The target is a cysteine methyltransferase from Actinomycetota.

Target sequence: MLESGRAEQIISRVRAVPAGFVSTYGDLCPGAPRAAGRALAECEDPSLPWQRIVRADGSLAKGSRQRRLLIAEGVPFRGRRVEMDVARVPAEALDQLASDLEHADPARGTR

Starting binder sequence: MDPEEILENLSDEEFMELLEAMEKSSSFSKKEKLKAKMLRRLIKKYGSGSVKLAKSSLLFQLKKDPKYKERFLREVKKRQ

The structures and binding outcomes described here are computed predictions, not measurements.

The binder's K35, in its third helix, rests against the target's V86 and hydrogen-bonds to that residue's backbone. What happens with K to M at position 35?

Prediction: Affinity is predicted to be much lower, and the starting binder remains the working design. The model cannot place this mutant on the target with confidence. Methionine keeps a long, greasy chain but has no amino group to donate a hydrogen bond, which may matter in this pose.

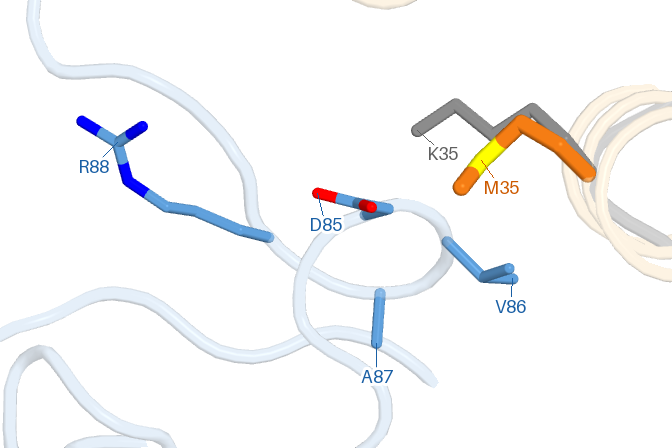
K to M at position 35, overlaid on the earlier design's pose near target D85, V86, A87 and R88, with the old side chain gray, the new one orange and the target's residues blue. In every panel, a dashed line is a polar contact in that particular model; the description keeps to bonds found in a majority of the models.

Further along the third helix, the binder's K45 only grazes target A19 and R111. How does K to R at position 45 fare?

Prediction: The mutant comes out ahead in the prediction and becomes the working design. R45 keeps the positive charge and just brushes A19, so the contacts offer no clear reason for the gain.

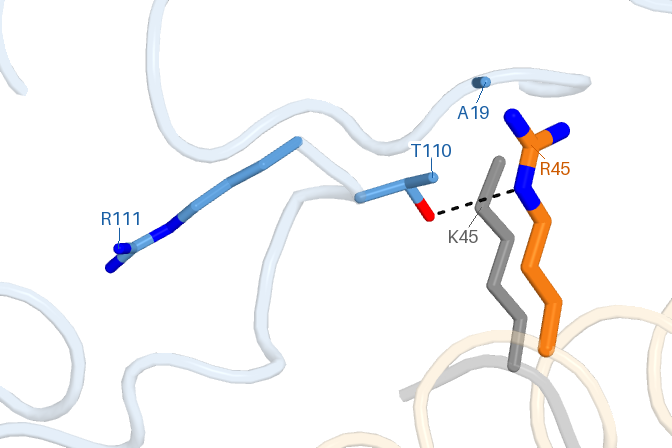
K to R at position 45, with target A19, T110 and R111.

In the binder's fourth helix, S56 sits against target A93. What follows from S to I at position 56?

Prediction: Predicted affinity is higher, and I56 is carried forward. It meets the same A93. A larger, nonpolar side chain probably covers the alanine's methyl group better than a small, polar serine does.

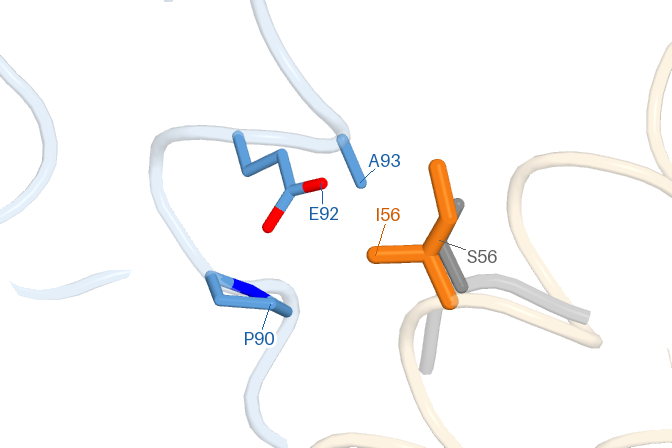
S to I at position 56, with target P90, E92 and A93.

The binder's R41, in the third helix, makes only glancing contact with target G74. What is the effect of R to N at position 41?

Prediction: This mutant comes out ahead in the prediction and takes over as the working design. N41 has no lasting contact with the target, but binder M38 gains one with target P76, and binder S57 now hydrogen-bonds to the backbone of target R88. The benefit may be indirect, with removal of a long, charged side chain letting the helices settle differently.

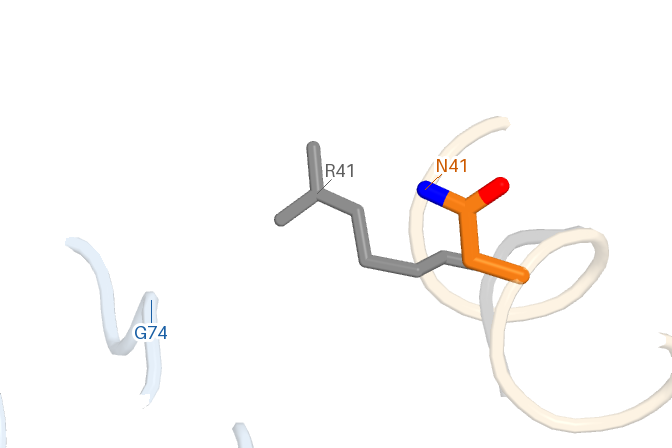
R to N at position 41, with target G74.

The binder's L34, also in the third helix, lies against target P76 and V86. How does L to Q at position 34 compare with the working design?

Prediction: It falls far behind in the prediction, so L34 stays. Q34 still reaches both residues, but it presents a polar amide to two nonpolar side chains. That mismatch is the likely cost, even though the neighbors are unchanged.

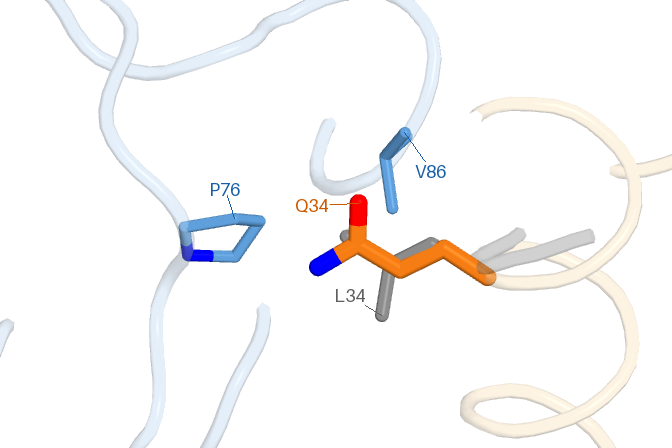
L to Q at position 34, with target P76 and V86.

From the fourth helix, the binder's S57 hydrogen-bonds to the backbone of target R88. What does S to E at position 57 do?

Prediction: Predicted affinity is far lower, and the mutation is discarded. No reliable bound arrangement emerges. A charged glutamate cannot donate a hydrogen bond as serine can, and it may be hard to accommodate so close to the target's surface.

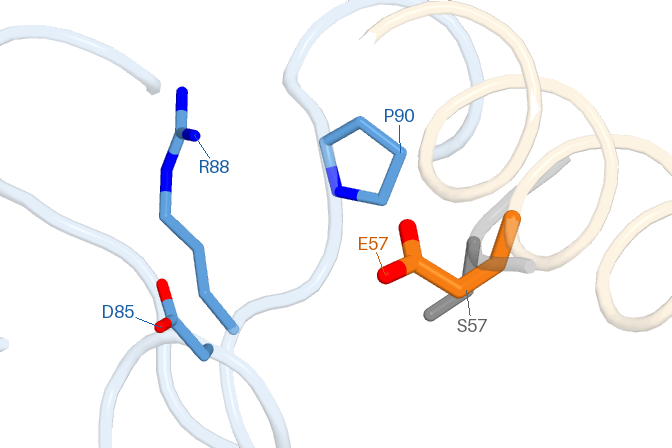
S to E at position 57, with target D85, R88 and P90.

The binder's L39, in the third helix, leans on the ring of target F21. What comes of L to F at position 39?

Prediction: The mutant comes out well behind in the prediction and is set aside. F39 still touches F21, but binder K35 and S57 lose their hydrogen bonds to the target's backbone, and binder F60 parts from target R88. The bulkier ring plausibly nudges the binder out of position.

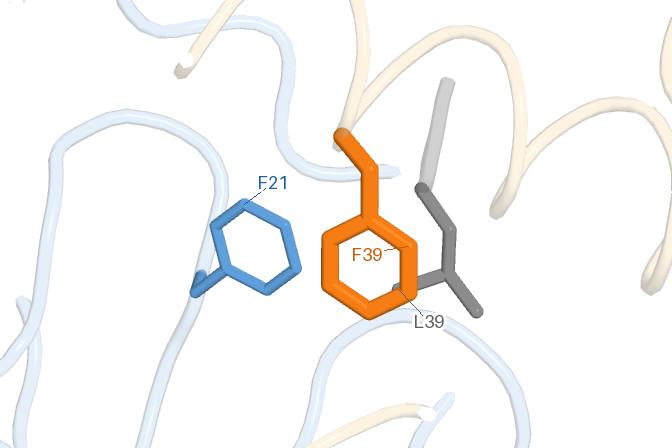
L to F at position 39, with target F21.

Back at the binder's L34, which covers target P76 and V86, how does L to M at position 34 turn out?

Prediction: Predicted affinity is lower, though the drop is smaller than with glutamine, and leucine is retained. M34 keeps both contacts, while binder S57 loses its hydrogen bond to target R88. Together, the two mutants suggest that this spot prefers a nonpolar side chain, and that branched leucine fits better than flexible methionine.

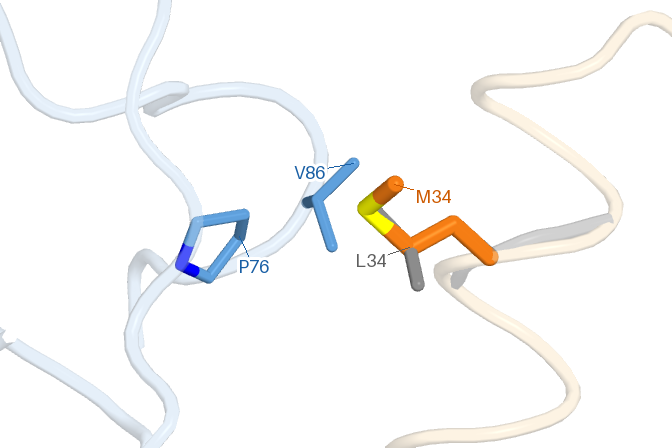
L to M at position 34, with target P76 and V86.

The binder's K52, in the fourth helix, lies alongside target Q96. What is expected of K to T at position 52?

Prediction: It comes out behind in the prediction, leaving the working design as it is. T52 still meets Q96, but the hydrogen bond from binder S57 to target R88 disappears again. Threonine is shorter, uncharged and less comfortable in a helix, and any of these could contribute.

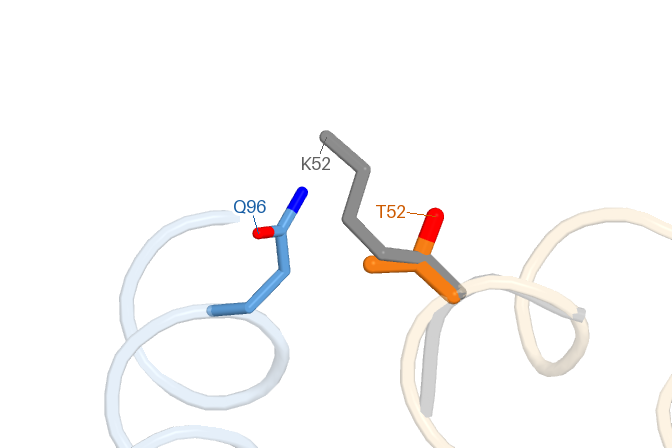
K to T at position 52, with target Q96.

One mutant combines M to S at position 38, G to A at position 49, L to E at position 53 and S to I at position 57. In the binder's third helix, M38 touches target F21, P76 and V86. In the fourth, G49 skims target L97, L53 rests on target P18, V89 and L97, and S57 bonds to the target's R88 backbone. What is the combined effect?

Prediction: Predicted affinity is higher, and all four mutations enter the working design. The binder shifts on the target. S38 touches only F21, the backbone of A49 hydrogen-bonds to target R108, and E53 keeps only L97. I57 now nestles against P18, F21 and L97.

Elsewhere, binder K31 trades close packing with target E83 for a salt bridge, and binder R45 and Y46 settle against target A19. Binder L34 leaves target P76, and binder K35 gives up its hydrogen bond to target V86. Isoleucine seems well suited to the nonpolar patch that L53 partly occupied, which could make up for the lost serine hydrogen bond. Because the mutations arrive together, none can be credited individually.

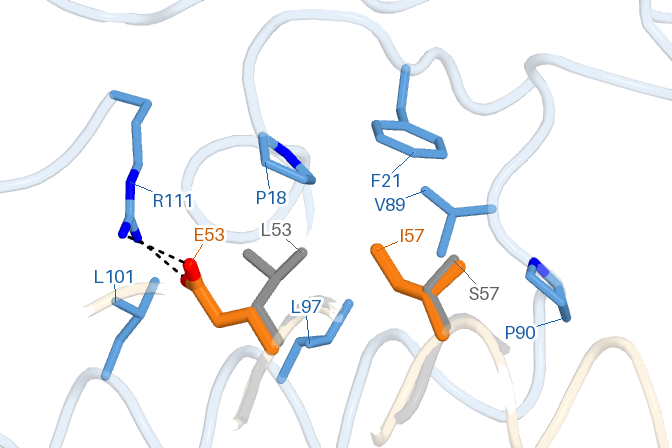
L to E at position 53 and S to I at position 57, with the old binder overlaid on the new pose beside target P18, F21, V89, P90, L97, L101 and R111.

In this pose the binder's L39 still rests on target F21. What happens with L to P at position 39?

Prediction: Predicted affinity is much lower, and L39 is kept. P39 hardly reaches F21. Binder I57 also loses target L97, binder Q61 loses target P90, and the salt bridge between binder K64 and target E92 breaks. Proline lacks the backbone NH that a helix needs, so it probably distorts the third helix as well as removing leucine's reach.

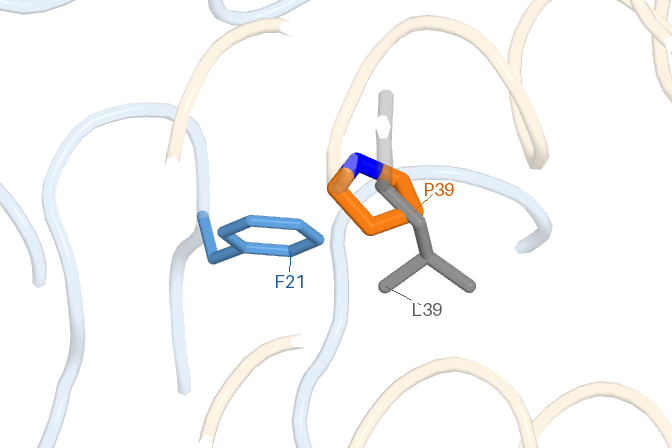
L to P at position 39, with target F21.

The binder's E32 lies in the third helix and has no persistent contact with the target. How does E to Q at position 32 compare?

Prediction: The two are about level in the prediction, and E32 remains. Q32 does not engage the target either, so the charge here appears to matter little.

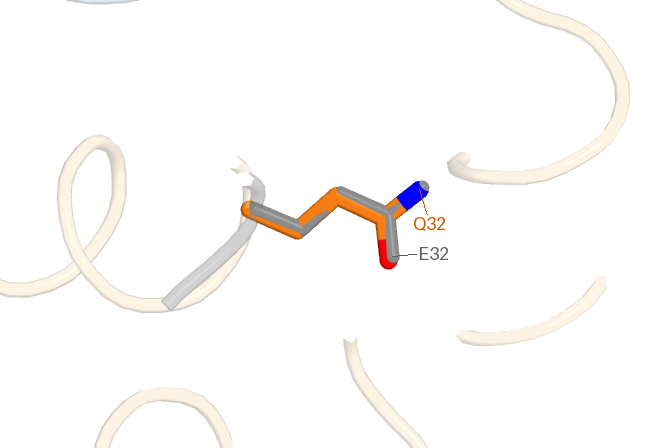
E to Q at position 32, with no target residue near enough to draw.

The binder's I6, in the first helix, makes no regular contact with the target. What about I to V at position 6?

Prediction: Predicted affinity is essentially unchanged, and the working design keeps I6. V6 also stays clear of the target, and the fold presumably tolerates a slightly smaller side chain.

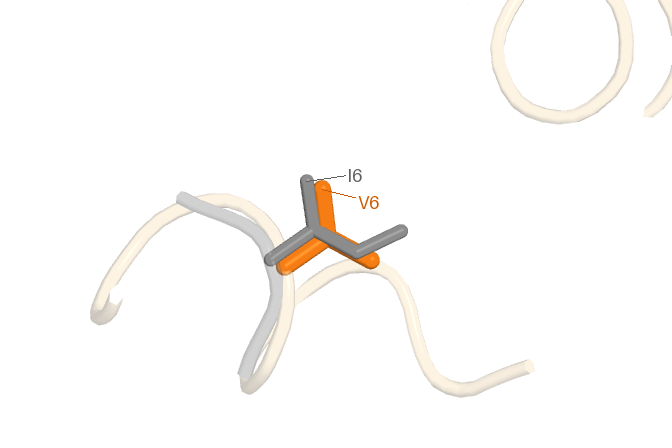
I to V at position 6, with no target residue near enough to draw.

The binder's R45 now lies against target A19 and E73 and hydrogen-bonds to the E73 backbone. What results from R to K at position 45?

Prediction: The mutant roughly ties with the working design in the prediction, and R45 stays. K45 loses those contacts and merely grazes target A72, so they seem to add little. Arginine's earlier advantage over lysine does not recur in the shifted pose.

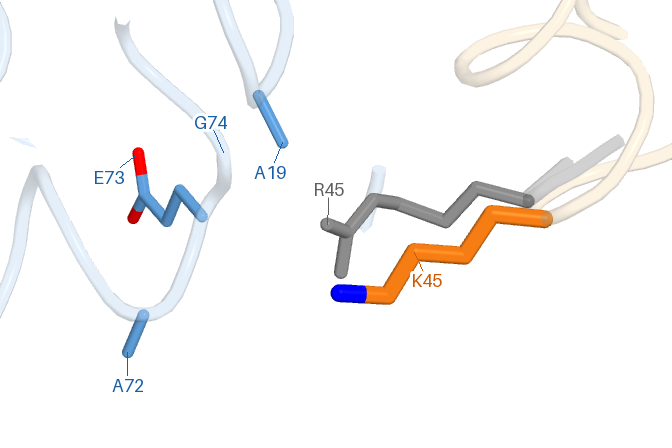
R to K at position 45, with target A19, A72, E73 and G74.

Another mutant combines R to H at position 45, Y to A at position 46, I to E at position 56 and F to V at position 60. In the binder's third helix, R45 meets target A19 and E73, and Y46 meets target A19 and R111. In the fourth, I56 covers target Q96 and L97, and F60 spans target P90, E92 and A93. How does this set fare?

Prediction: It comes out far behind in the prediction, and none of the mutations is kept. H45 and A46 only skim target T110 and R111, with H45 also brushing A19. E56 retains L97 but brings its negative charge close to target D100. V60 holds P90 and A93 without reaching E92, and binder Q61 loses P90. Lost packing and charge repulsion are both plausible causes, but their shares cannot be separated.

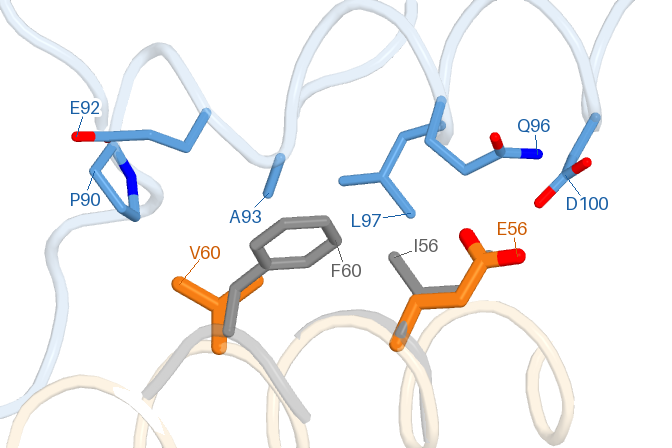
F to V at position 60 and I to E at position 56, with target P90, E92, A93, Q96, L97 and D100.

With the binder's F60 spread across target P90, E92 and A93, what does F to N at position 60 do on its own?

Prediction: Predicted affinity is far lower, so F60 is retained. N60 touches only A93, and binder Q61 loses P90. Binder K35 regains its hydrogen bond to target V86, but that does not compensate. A small polar amide probably cannot replace a broad ring over proline and alanine.

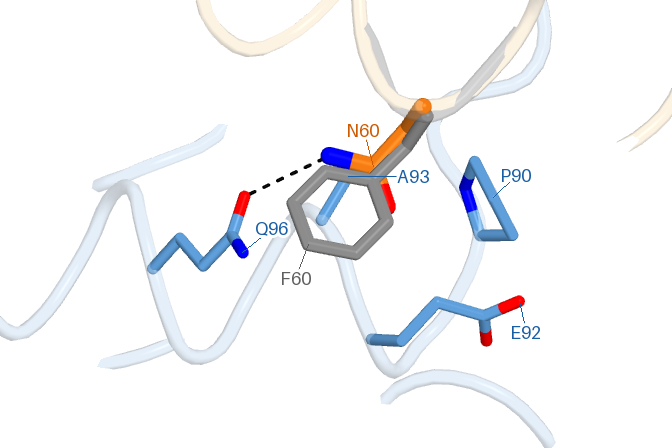
F to N at position 60, with target P90, E92, A93 and Q96.

The best design overall is the working design that carries S38, N41, R45, A49, E53, I56 and I57. Its predicted affinity is far higher than that of the starting binder, and its interface is modelled with confidence.

Final binder sequence: MDPEEILENLSDEEFMELLEAMEKSSSFSKKEKLKAKSLRNLIKRYGSASVKEAKIILLFQLKKDPKYKERFLREVKKRQ

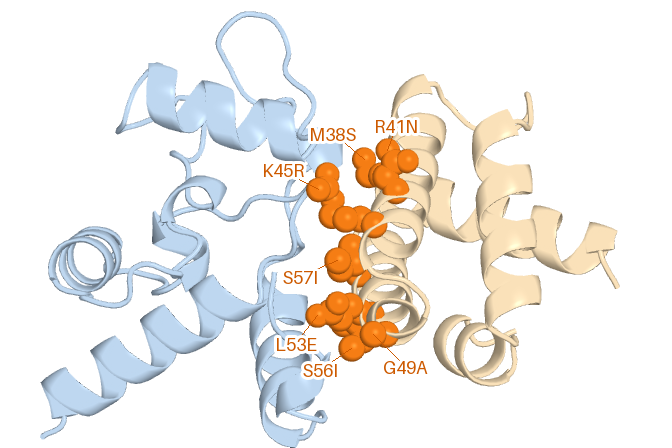
The whole final complex, with the target pale blue, the binder pale orange and the side chains that differ from the start shown as orange spheres.

For this target, the predictions favor well-fitted nonpolar side chains on the binder's third and fourth helices. Leucine suits position 34 against target V86 and position 39 against target F21. Isoleucine suits position 56, which ends up beside target Q96 and L97, and a large aromatic ring suits position 60 over target P90 and A93. Binder L42 and I57 cover the target's P18 and F21, although neither is tested alone.

Around this core, the favored design pairs binder lysines with target acids: K31 with E83 and D85, K52 with D100, and K64 with E92. Lysine is also preferred to methionine at position 35, and asparagine to arginine at position 41, both judged in the earlier pose. In the final pose, position 45 accepts arginine or lysine, and conservative changes at positions 6 and 32 make little difference.

The predictions argue against polar amides at positions 34 and 60, methionine at 34, phenylalanine or proline at 39, threonine at 52 and glutamate at 57. A negative charge at position 56, near target D100, is also suspect, though it appears only alongside other mutations.